Q: The target is a BON domain-containing protein from the Sinorhizobium/Ensifer group, and the binder is a 92-residue minibinder.

Target sequence: MLRAFPNSTGITPMSTEKPIYSHQDDNPHLKDDDLAGKVLRFIHYATFIDTTDMAVMALGEMIVLSGQVRSEADVACAGDAARSVIGVTTVENRLTVTPEQHL

Starting binder: SSSYSPREIAERFRRRFEKIEEKYRDRLPERARAVIAVMRMVLRRREDPSVGERLEFTTKDLIEYLREEGEEEVAEEFEELLEELERLLAES

The predicted pose of the binder on its target:
């Protein structure tokens, strides 16, 4: 969104690849034009949420958020962000907060 | 150094953003309210150097949605706010 669309190479301030900290690119539901990809990019660029351990899946117009984030505020914010994306009808928010001993 | 700090950009954005929200409080659809909740979270981090870029990104998304919903008056107000934000970023 911050770069020229419609090509896929201009979507982030980073290069064409994400940092190795997250493996969202291996999710079979995260493709170039998929709703899940739009949601993940919106969360990544619109919020300060660390998405490293987050997964986004789309089942039609339903978005499922799963994995771990750093706080309950981030859980709520990720849900609001996903709900805000055009094409999303419902959000199932299954995010949990990273256990203290892993912080 | 630069003309506008992230904090100054965020403060100017917040002031105008709040006036628009107050004026249109009863006309904002549910998705717009969700974007606004995200914008408030971003504005709480006003000293972060990326705050302006994140506000620009979310405001563009909000405008697109409002226009799809036929809320052209409110969308125009946010477009004016976006133009001001882009001027501040260009001068930073």
């Amino acid at each position: 969104m911050l770069r020229a669309f419609p090509n896929s190479t201009g979507i982030t301030p980073m290069s064409t690849e994400k940092p190795i900290y997250s493996h969202q690119d291996d999710n079979p539901h995260l493709k170039d034009d998929d709703l899940a990809g739009k949601v993940l990019r919106f969360i990544h660029y619109a919020t300060f949420i660390d998405t490293t351990d987050m997964a986004v899946m789309a089942l039609g117009e339903m978005i499922v958020l799963s994995g771990q984030v750093r706080s309950e505020a981030d859980v709520a914010c990720a849900g609001d962000a996903a709900r805000s994306v055009i094409g999303v009808t419902t959000v199932e928010n299954r995010l949990t907060v990273t256990p203290e001993q892993h912080l | 150094s630069s003309s506008y700090s992230p904090r100054e950009i965020a403060e100017r954005f917040r002031r105008r953003f709040e006036k628009i929200e107050e004026k249109y409080r009863d006309r904002l659809p549910e998705r717009a309210r969700a974007v606004i909740a995200v914008m408030r979270m971003v504005l709480r981090r006003r000293e972060d150097p990326s705050v302006g870029e994140r506000l620009e990104f979310t405001t563009k998304d909000l405008i697109e949605y409002l226009r799809e919903e036929g809320e052209e008056e409110v969308a125009e107000e946010f477009e004016e706010l976006l133009e001001e934000l882009e001027r501040l970023l260009a001068e930073s």

How does this design sit on the target?

A: All the structures are computer models, and every outcome is predicted from them, not measured. The binder uses its second and third helices. On the second, Arg31 meets the target's Arg83 to Val88 stretch, where a helix runs into a loop, and Val38 rests against target Ala46, Asp80 and Ala81. On the third, Arg54, Phe57, Thr58 and Asp61 face the target's Phe42 to Phe48 stretch, while Tyr65 reaches target Ile86.

Q: Each trial is compared with the best design so far, the incumbent. What does R31L do?

A: Predicted binding is greatly reduced. Binder Arg31 hydrogen-bonds to the backbone of target Arg83 and Val88 and lies along Ser84, Val85 and Ile86. With leucine, the binder cannot be placed reliably, perhaps because this loop needs a longer, polar side chain.

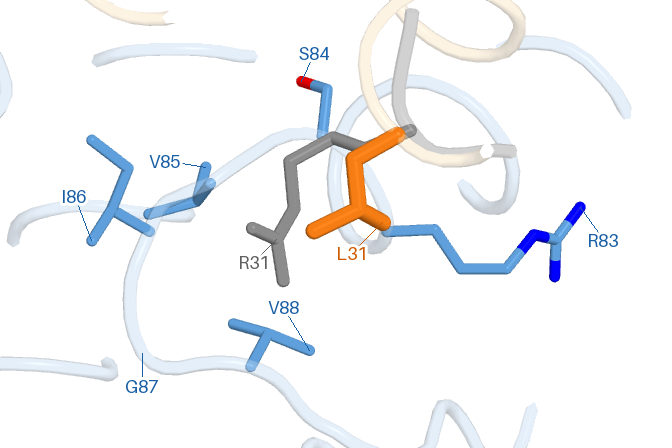
R31L, with the old side chain in gray, the new one in orange, and target residues Arg83 through Val88 in blue. Dashes in these pictures mark polar contacts in a single prediction; the text goes by what most predictions agree on, which may be fewer bonds.

Q: What about T58V, on the third helix?

A: It ranks lower. Binder Thr58 sits against target Phe42 and Ala46. Valine swaps its hydroxyl for a methyl group, but the resulting complex is too uncertain to show why that matters.

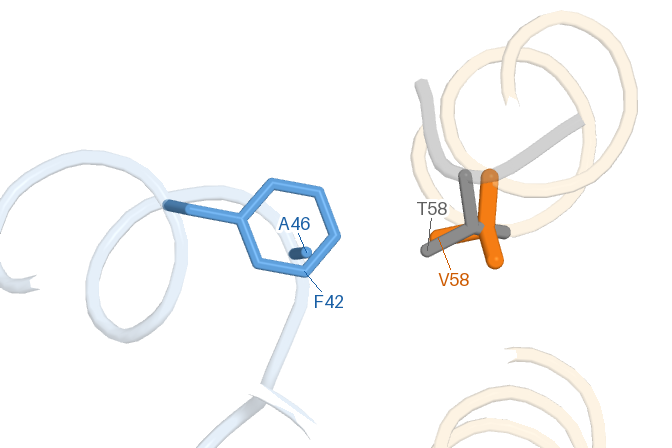
T58V beside target Phe42 and Ala46.

Q: And I63V, on the same helix?

A: Predicted binding is improved, and this becomes the incumbent. Neither isoleucine nor valine keeps a stable contact with the target, so the contacts do not explain the gain.

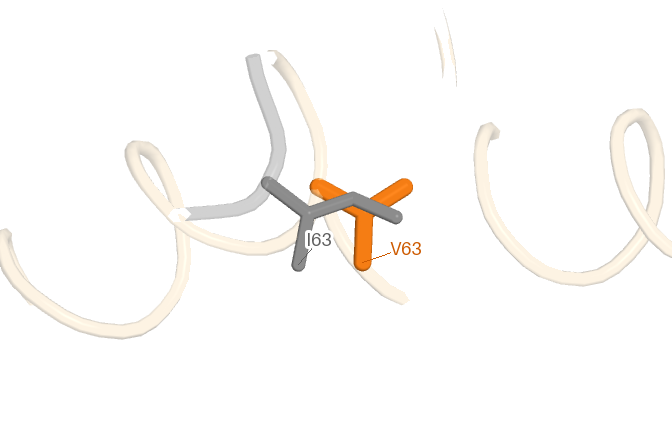
I63V, with no target residue near enough to draw.

Q: With Val63 in place, how does R45K fare?

A: Predicted affinity falls sharply. In this binder loop, both arginine and lysine lean on target Phe48. Elsewhere, binder Arg31 loses touch with target Val85, but that hardly accounts for so large a drop.

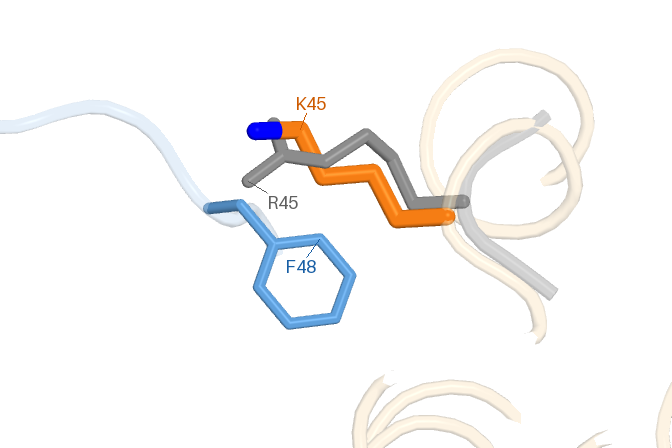
R45K next to target Phe48.

Q: What happens with R31K?

A: It ranks far lower. In the incumbent's model, binder Arg31 lies along target Ser84, Val85 and Ile86. Lysine trades that packing for hydrogen bonds to the backbone of target Arg83, Val85 and Val88. Those bonds apparently do not compensate in this arrangement.

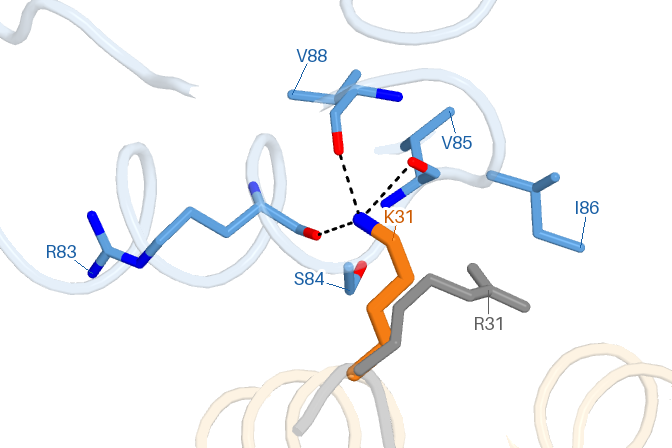
R31K with target Arg83, Ser84, Val85, Ile86 and Val88.

Q: How about K60G, in the third helix?

A: The mutation is predicted to diminish binding severely. Binder Lys60 has no lasting contact with the target, yet the glycine variant finds no dependable placement. Glycine favors helices poorly, so it may loosen one that carries much of the interface.

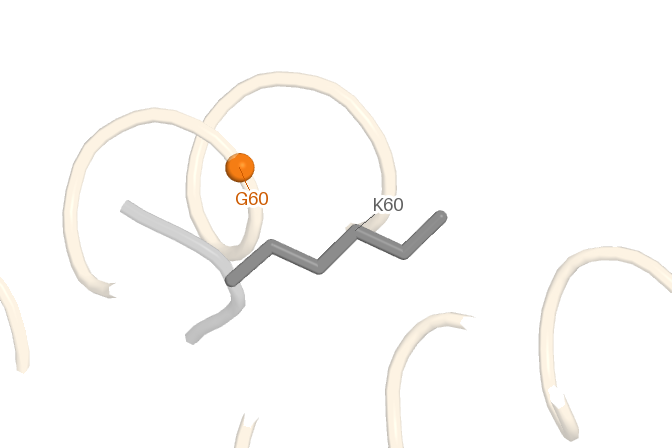
K60G, with no target residue within drawing range.

Q: What does F57T give?

A: Predicted binding is essentially unchanged, and the incumbent stays. Binder Phe57 covers target Phe42, Tyr45 and Ala46, whereas threonine only grazes Ala46. Binder Arg54 gains contact with that alanine, which might offset the loss, or the ring may contribute less than its contacts suggest.

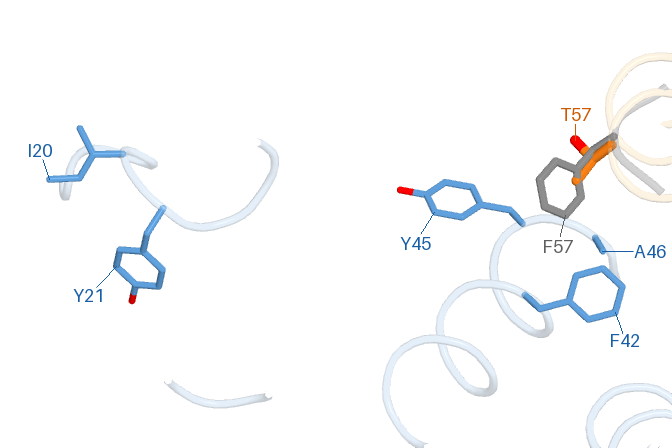
F57T among target Ile20, Tyr21, Phe42, Tyr45 and Ala46.

Q: And D61V, one turn further along?

A: Predicted affinity rises sharply, so Val61 joins Val63 in the incumbent. Binder Asp61 only brushes target Phe42, while valine settles against the ring. A nonpolar side chain probably suits this aromatic surface better than a carboxylate, which is costly to strip of water. Binder Tyr65 also gains a hydrogen bond to the backbone of target Ser84, and binder Val35 loses contact with that serine.

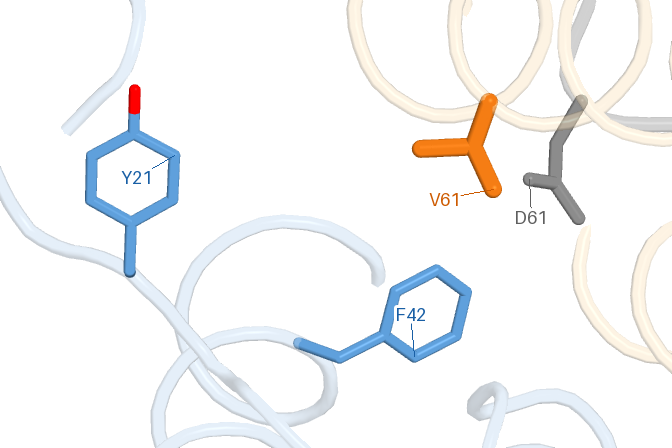
D61V near target Tyr21 and Phe42.

Q: What does R31Y do to that design?

A: It is predicted to bind far more weakly. Where arginine spans target Ser84, Val85 and Ile86, tyrosine meets only Ile86. The binder shifts: its Val38 and Thr58 leave target Ala46, and its Tyr65 loses the bond to Ser84. New contacts from binder Val35 to target Ser84 and from Tyr65 to target Val85 seem insufficient. The rigid ring may be unable to follow the loop as arginine does.

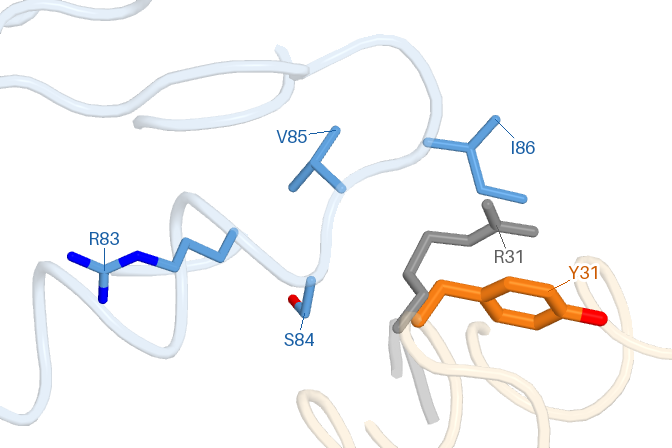
R31Y alongside target Arg83 through Ile86.

Q: How does V38F, on the second helix, turn out?

A: It ranks higher and is carried forward with Val61 and Val63. Phenylalanine keeps valine's contacts with target Ala46, Asp80 and Ala81 and extends to Phe42 and Thr47, plausibly filling the space between the target's helices more completely.

The binder also repositions. Its Val35 reaches target Phe42, its Val42 reaches target Ala46, and its Glu53 hydrogen-bonds to target Tyr45. Meanwhile, binder Ala34 leaves target Arg83 and Ser84, and binder Arg31 also leaves Ser84.

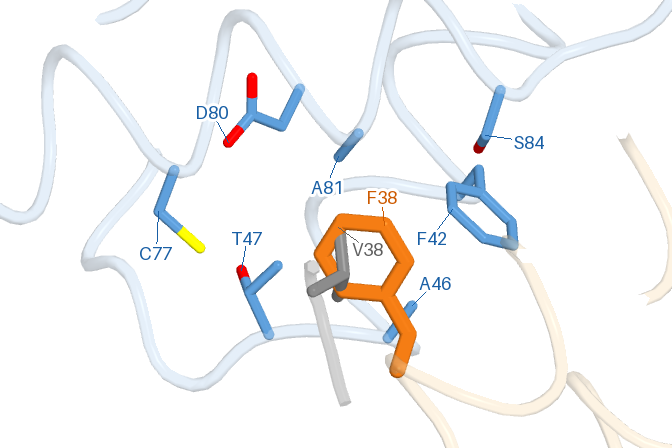
V38F amid target Phe42, Ala46, Thr47, Cys77, Asp80, Ala81 and Ser84.

Q: What is the effect of E53S?

A: The ranking is about level, so the incumbent keeps Glu53. This third-helix glutamate rests on target Tyr45 and hydrogen-bonds to it, while the shorter serine scarcely reaches it. The bond seems to add little, possibly because water is a comparable partner.

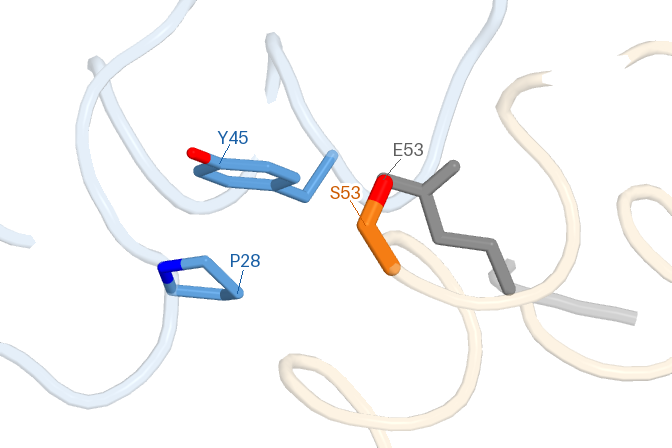
E53S with target Pro28 and Tyr45.

Q: And its neighbor, with R54F?

A: Predicted binding is drastically reduced. Binder Arg54 hydrogen-bonds to the backbone of target His44, Tyr45 and Thr47 and lies against Tyr45 and Phe48. A target helix ends here, and the exposed carbonyls at such ends suit arginine. Phenylalanine cannot donate those bonds, which may be why no convincing complex emerges.

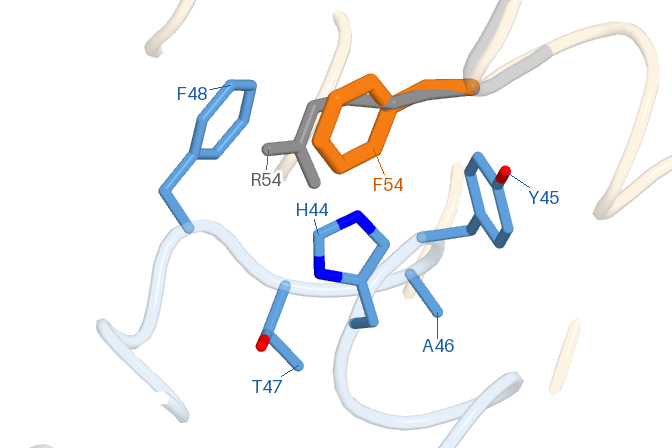
R54F, overlaid on the earlier design's pose, with target His44 through Phe48.

Q: What does F38L do?

A: Predicted affinity falls. Leucine still touches target Phe42 and Ala46 but gives up Thr47, Asp80 and Ala81. Binder Val42 also loses target Ala46, although binder Glu68 picks up target Ile86. Since valine and leucine both trail phenylalanine, being nonpolar seems insufficient here without the ring's reach.

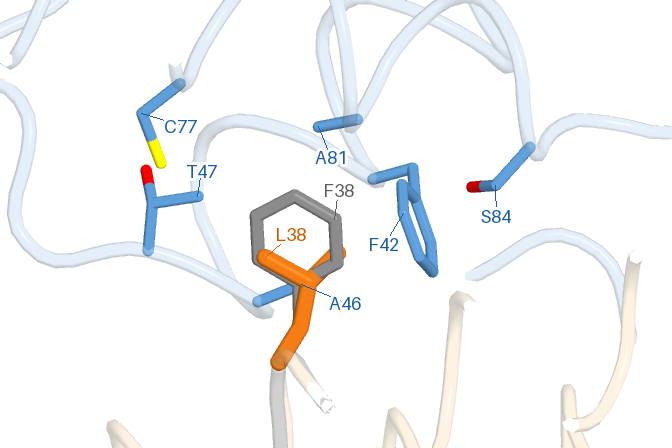
F38L, with the old binder overlaid on the new pose, near target Phe42, Ala46, Thr47 and Ala81.

Q: How does R54W compare with the incumbent?

A: It ranks far lower, and the binder has no trustworthy placement. Tryptophan can donate a hydrogen bond, but its bulky ring probably cannot reproduce arginine's hold on the backbone of target His44, Tyr45 and Thr47. Like phenylalanine, it also removes the positive charge.

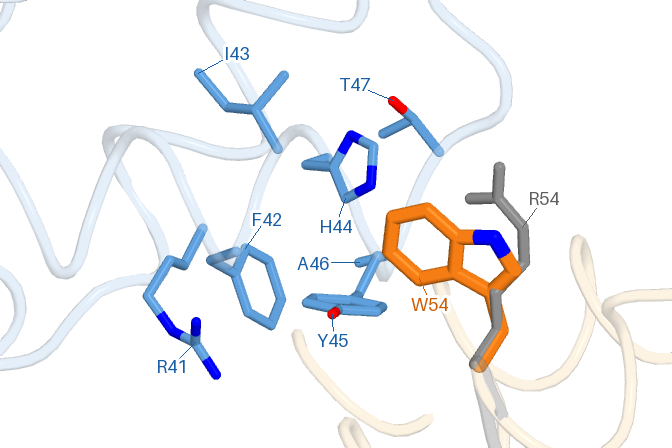
R54W, superposed on the earlier design's pose, with target Arg41 through Thr47.

Q: What about R31K again, now with Phe38 and Val61 present?

A: This time predicted binding is about the same, and Arg31 stays. Lysine keeps the hydrogen bond to the backbone of target Arg83 and the packing against Val85 and Ile86, but lacks arginine's bonds to Val85 and Val88. In the earlier trial lysine lost the packing, so retaining it may explain the tolerance. A mutation's effect can depend on the design around it.

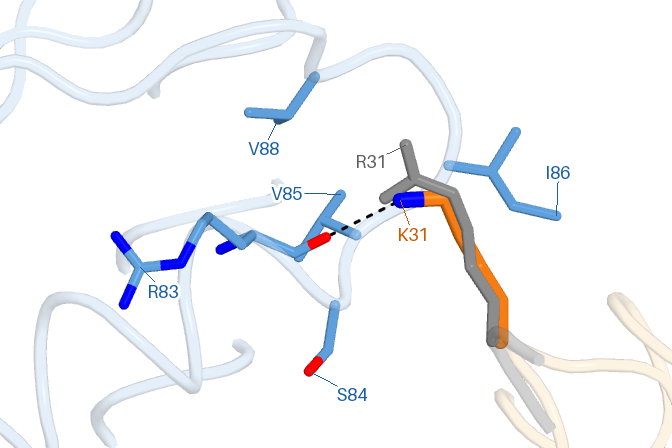
R31K beside target Arg83 through Ile86 and Val88.

Q: What comes of T58L?

A: Predicted affinity holds roughly steady, and the mutation is not kept. Binder Thr58 now touches only target Ala46. Leucine adds Phe42, and binder Tyr65 gains a hydrogen bond to the backbone of target Ser84, without evident benefit. The threonine hydroxyl thus appears dispensable in this design, despite valine's lower rank in the starting one.

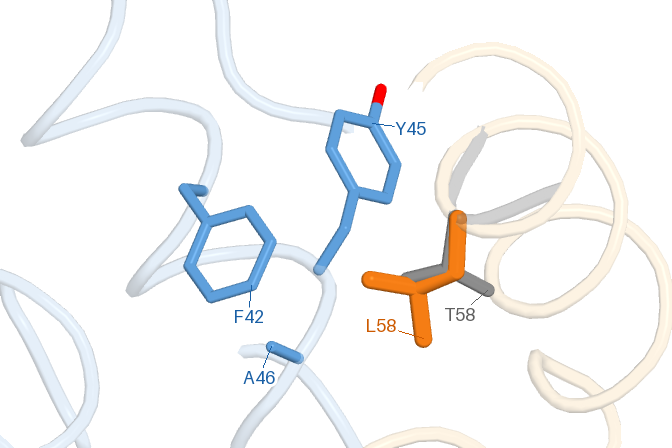
T58L, with the old binder superposed on the new pose, by target Phe42, Tyr45 and Ala46.

Q: And Y65M, further along the third helix?

A: It ranks about even with the incumbent, which stays. Binder Tyr65 lies against target Val85 and Ile86 and hydrogen-bonds to the Ile86 backbone. Methionine merely skims Ser84 and Ile86, but binder Glu68 comes into contact with Ile86 and may make up the difference.

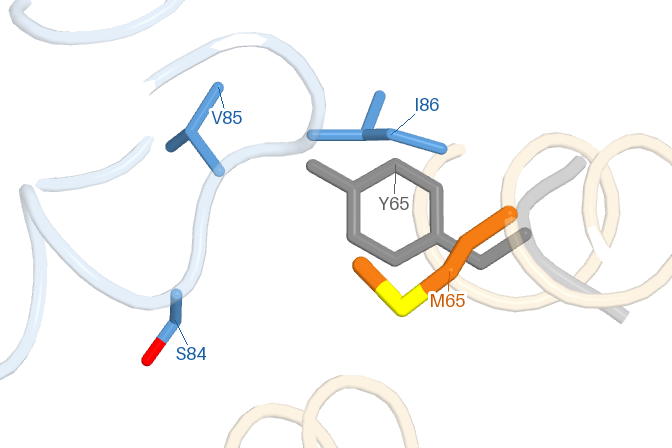
Y65M facing target Ser84, Val85 and Ile86.

Q: What does Y65K do there?

A: That variant is predicted to bind more weakly. Lysine touches target Ile86 but loses Val85 and the backbone bond. Binder Glu68 again meets Ile86, but now binder Arg31 lets go of it. Methionine also lacks the bond, so the likelier cause is the disturbance to Arg31 or the added positive charge.

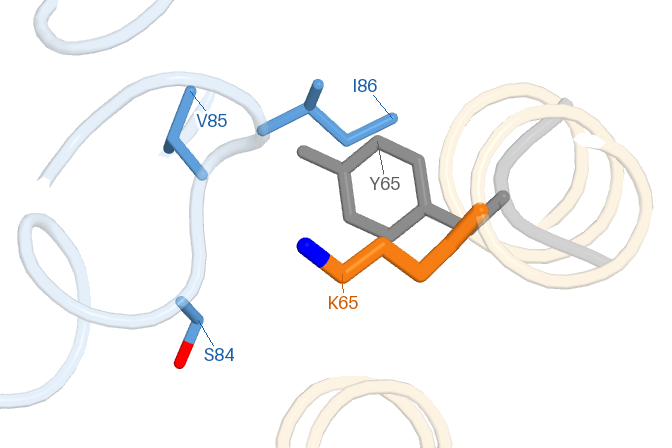
Y65K near target Ser84, Val85 and Ile86.

Q: And Y65Q?

A: Predicted binding is effectively unchanged, so Tyr65 remains. Glutamine preserves the packing with target Val85 and Ile86 and hydrogen-bonds to the backbone of Ser84 and Ile86. Binder Glu68 gains contact with Ile86, while binder Glu53 loses its bond to target Tyr45. An uncharged side chain without a ring seems adequate here.

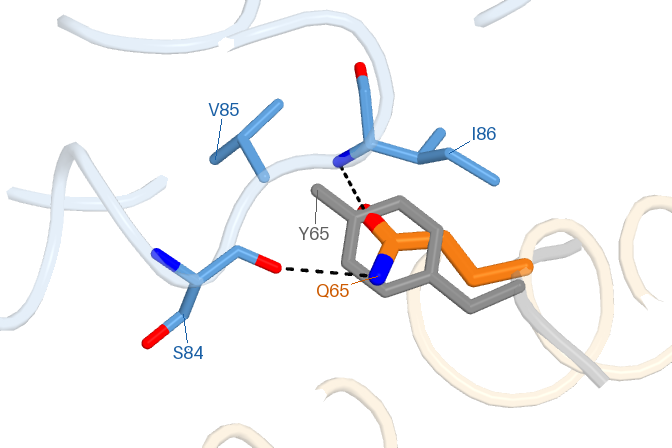
Y65Q, with the old binder placed on the new pose, beside target Ser84, Val85 and Ile86.

Q: Which design is best overall?

A: The one carrying V38F, D61V and I63V. It ranks far higher than the start, and its interface is modeled with confidence.

Final binder: SSSYSPREIAERFRRRFEKIEEKYRDRLPERARAVIAFMRMVLRRREDPSVGERLEFTTKVLVEYLREEGEEEVAEEFEELLEELERLLAES

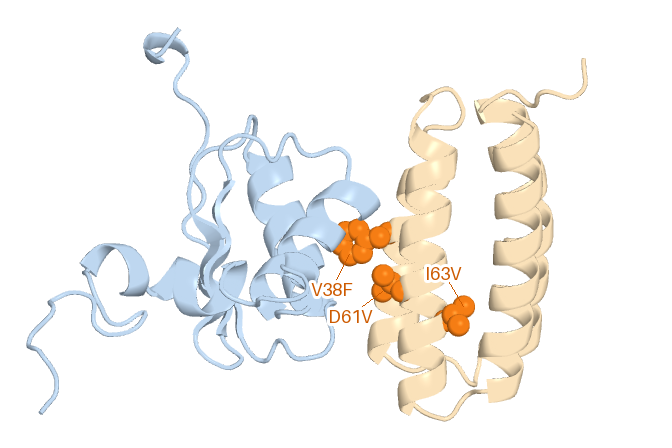
The final complex, with the target in pale blue, the binder in pale orange, and the V38F, D61V and I63V side chains as orange spheres.

Q: What does this target want from a binder?

A: The predictions favor a nonpolar center over target Phe42 and Ala46. On the binder, that means phenylalanine at position 38, large enough to reach target Asp80 and Ala81 too, and valine rather than aspartate at 61. On either side they favor arginines: binder Arg54 at the backbone of target His44, Tyr45 and Thr47, and binder Arg31 along the Arg83 to Val88 stretch, where lysine matches it only in the later design. They also prefer binder Arg45 to lysine and Val63 to isoleucine, for reasons the contacts leave open.

Binder positions 53, 57, 58 and 65 each tolerate some change in the designs where it is tried. The predictions argue against aromatic rings at 54, leucine or tyrosine at 31, smaller aliphatic side chains at 38, valine at 58, lysine at 65, and glycine within the helix at 60.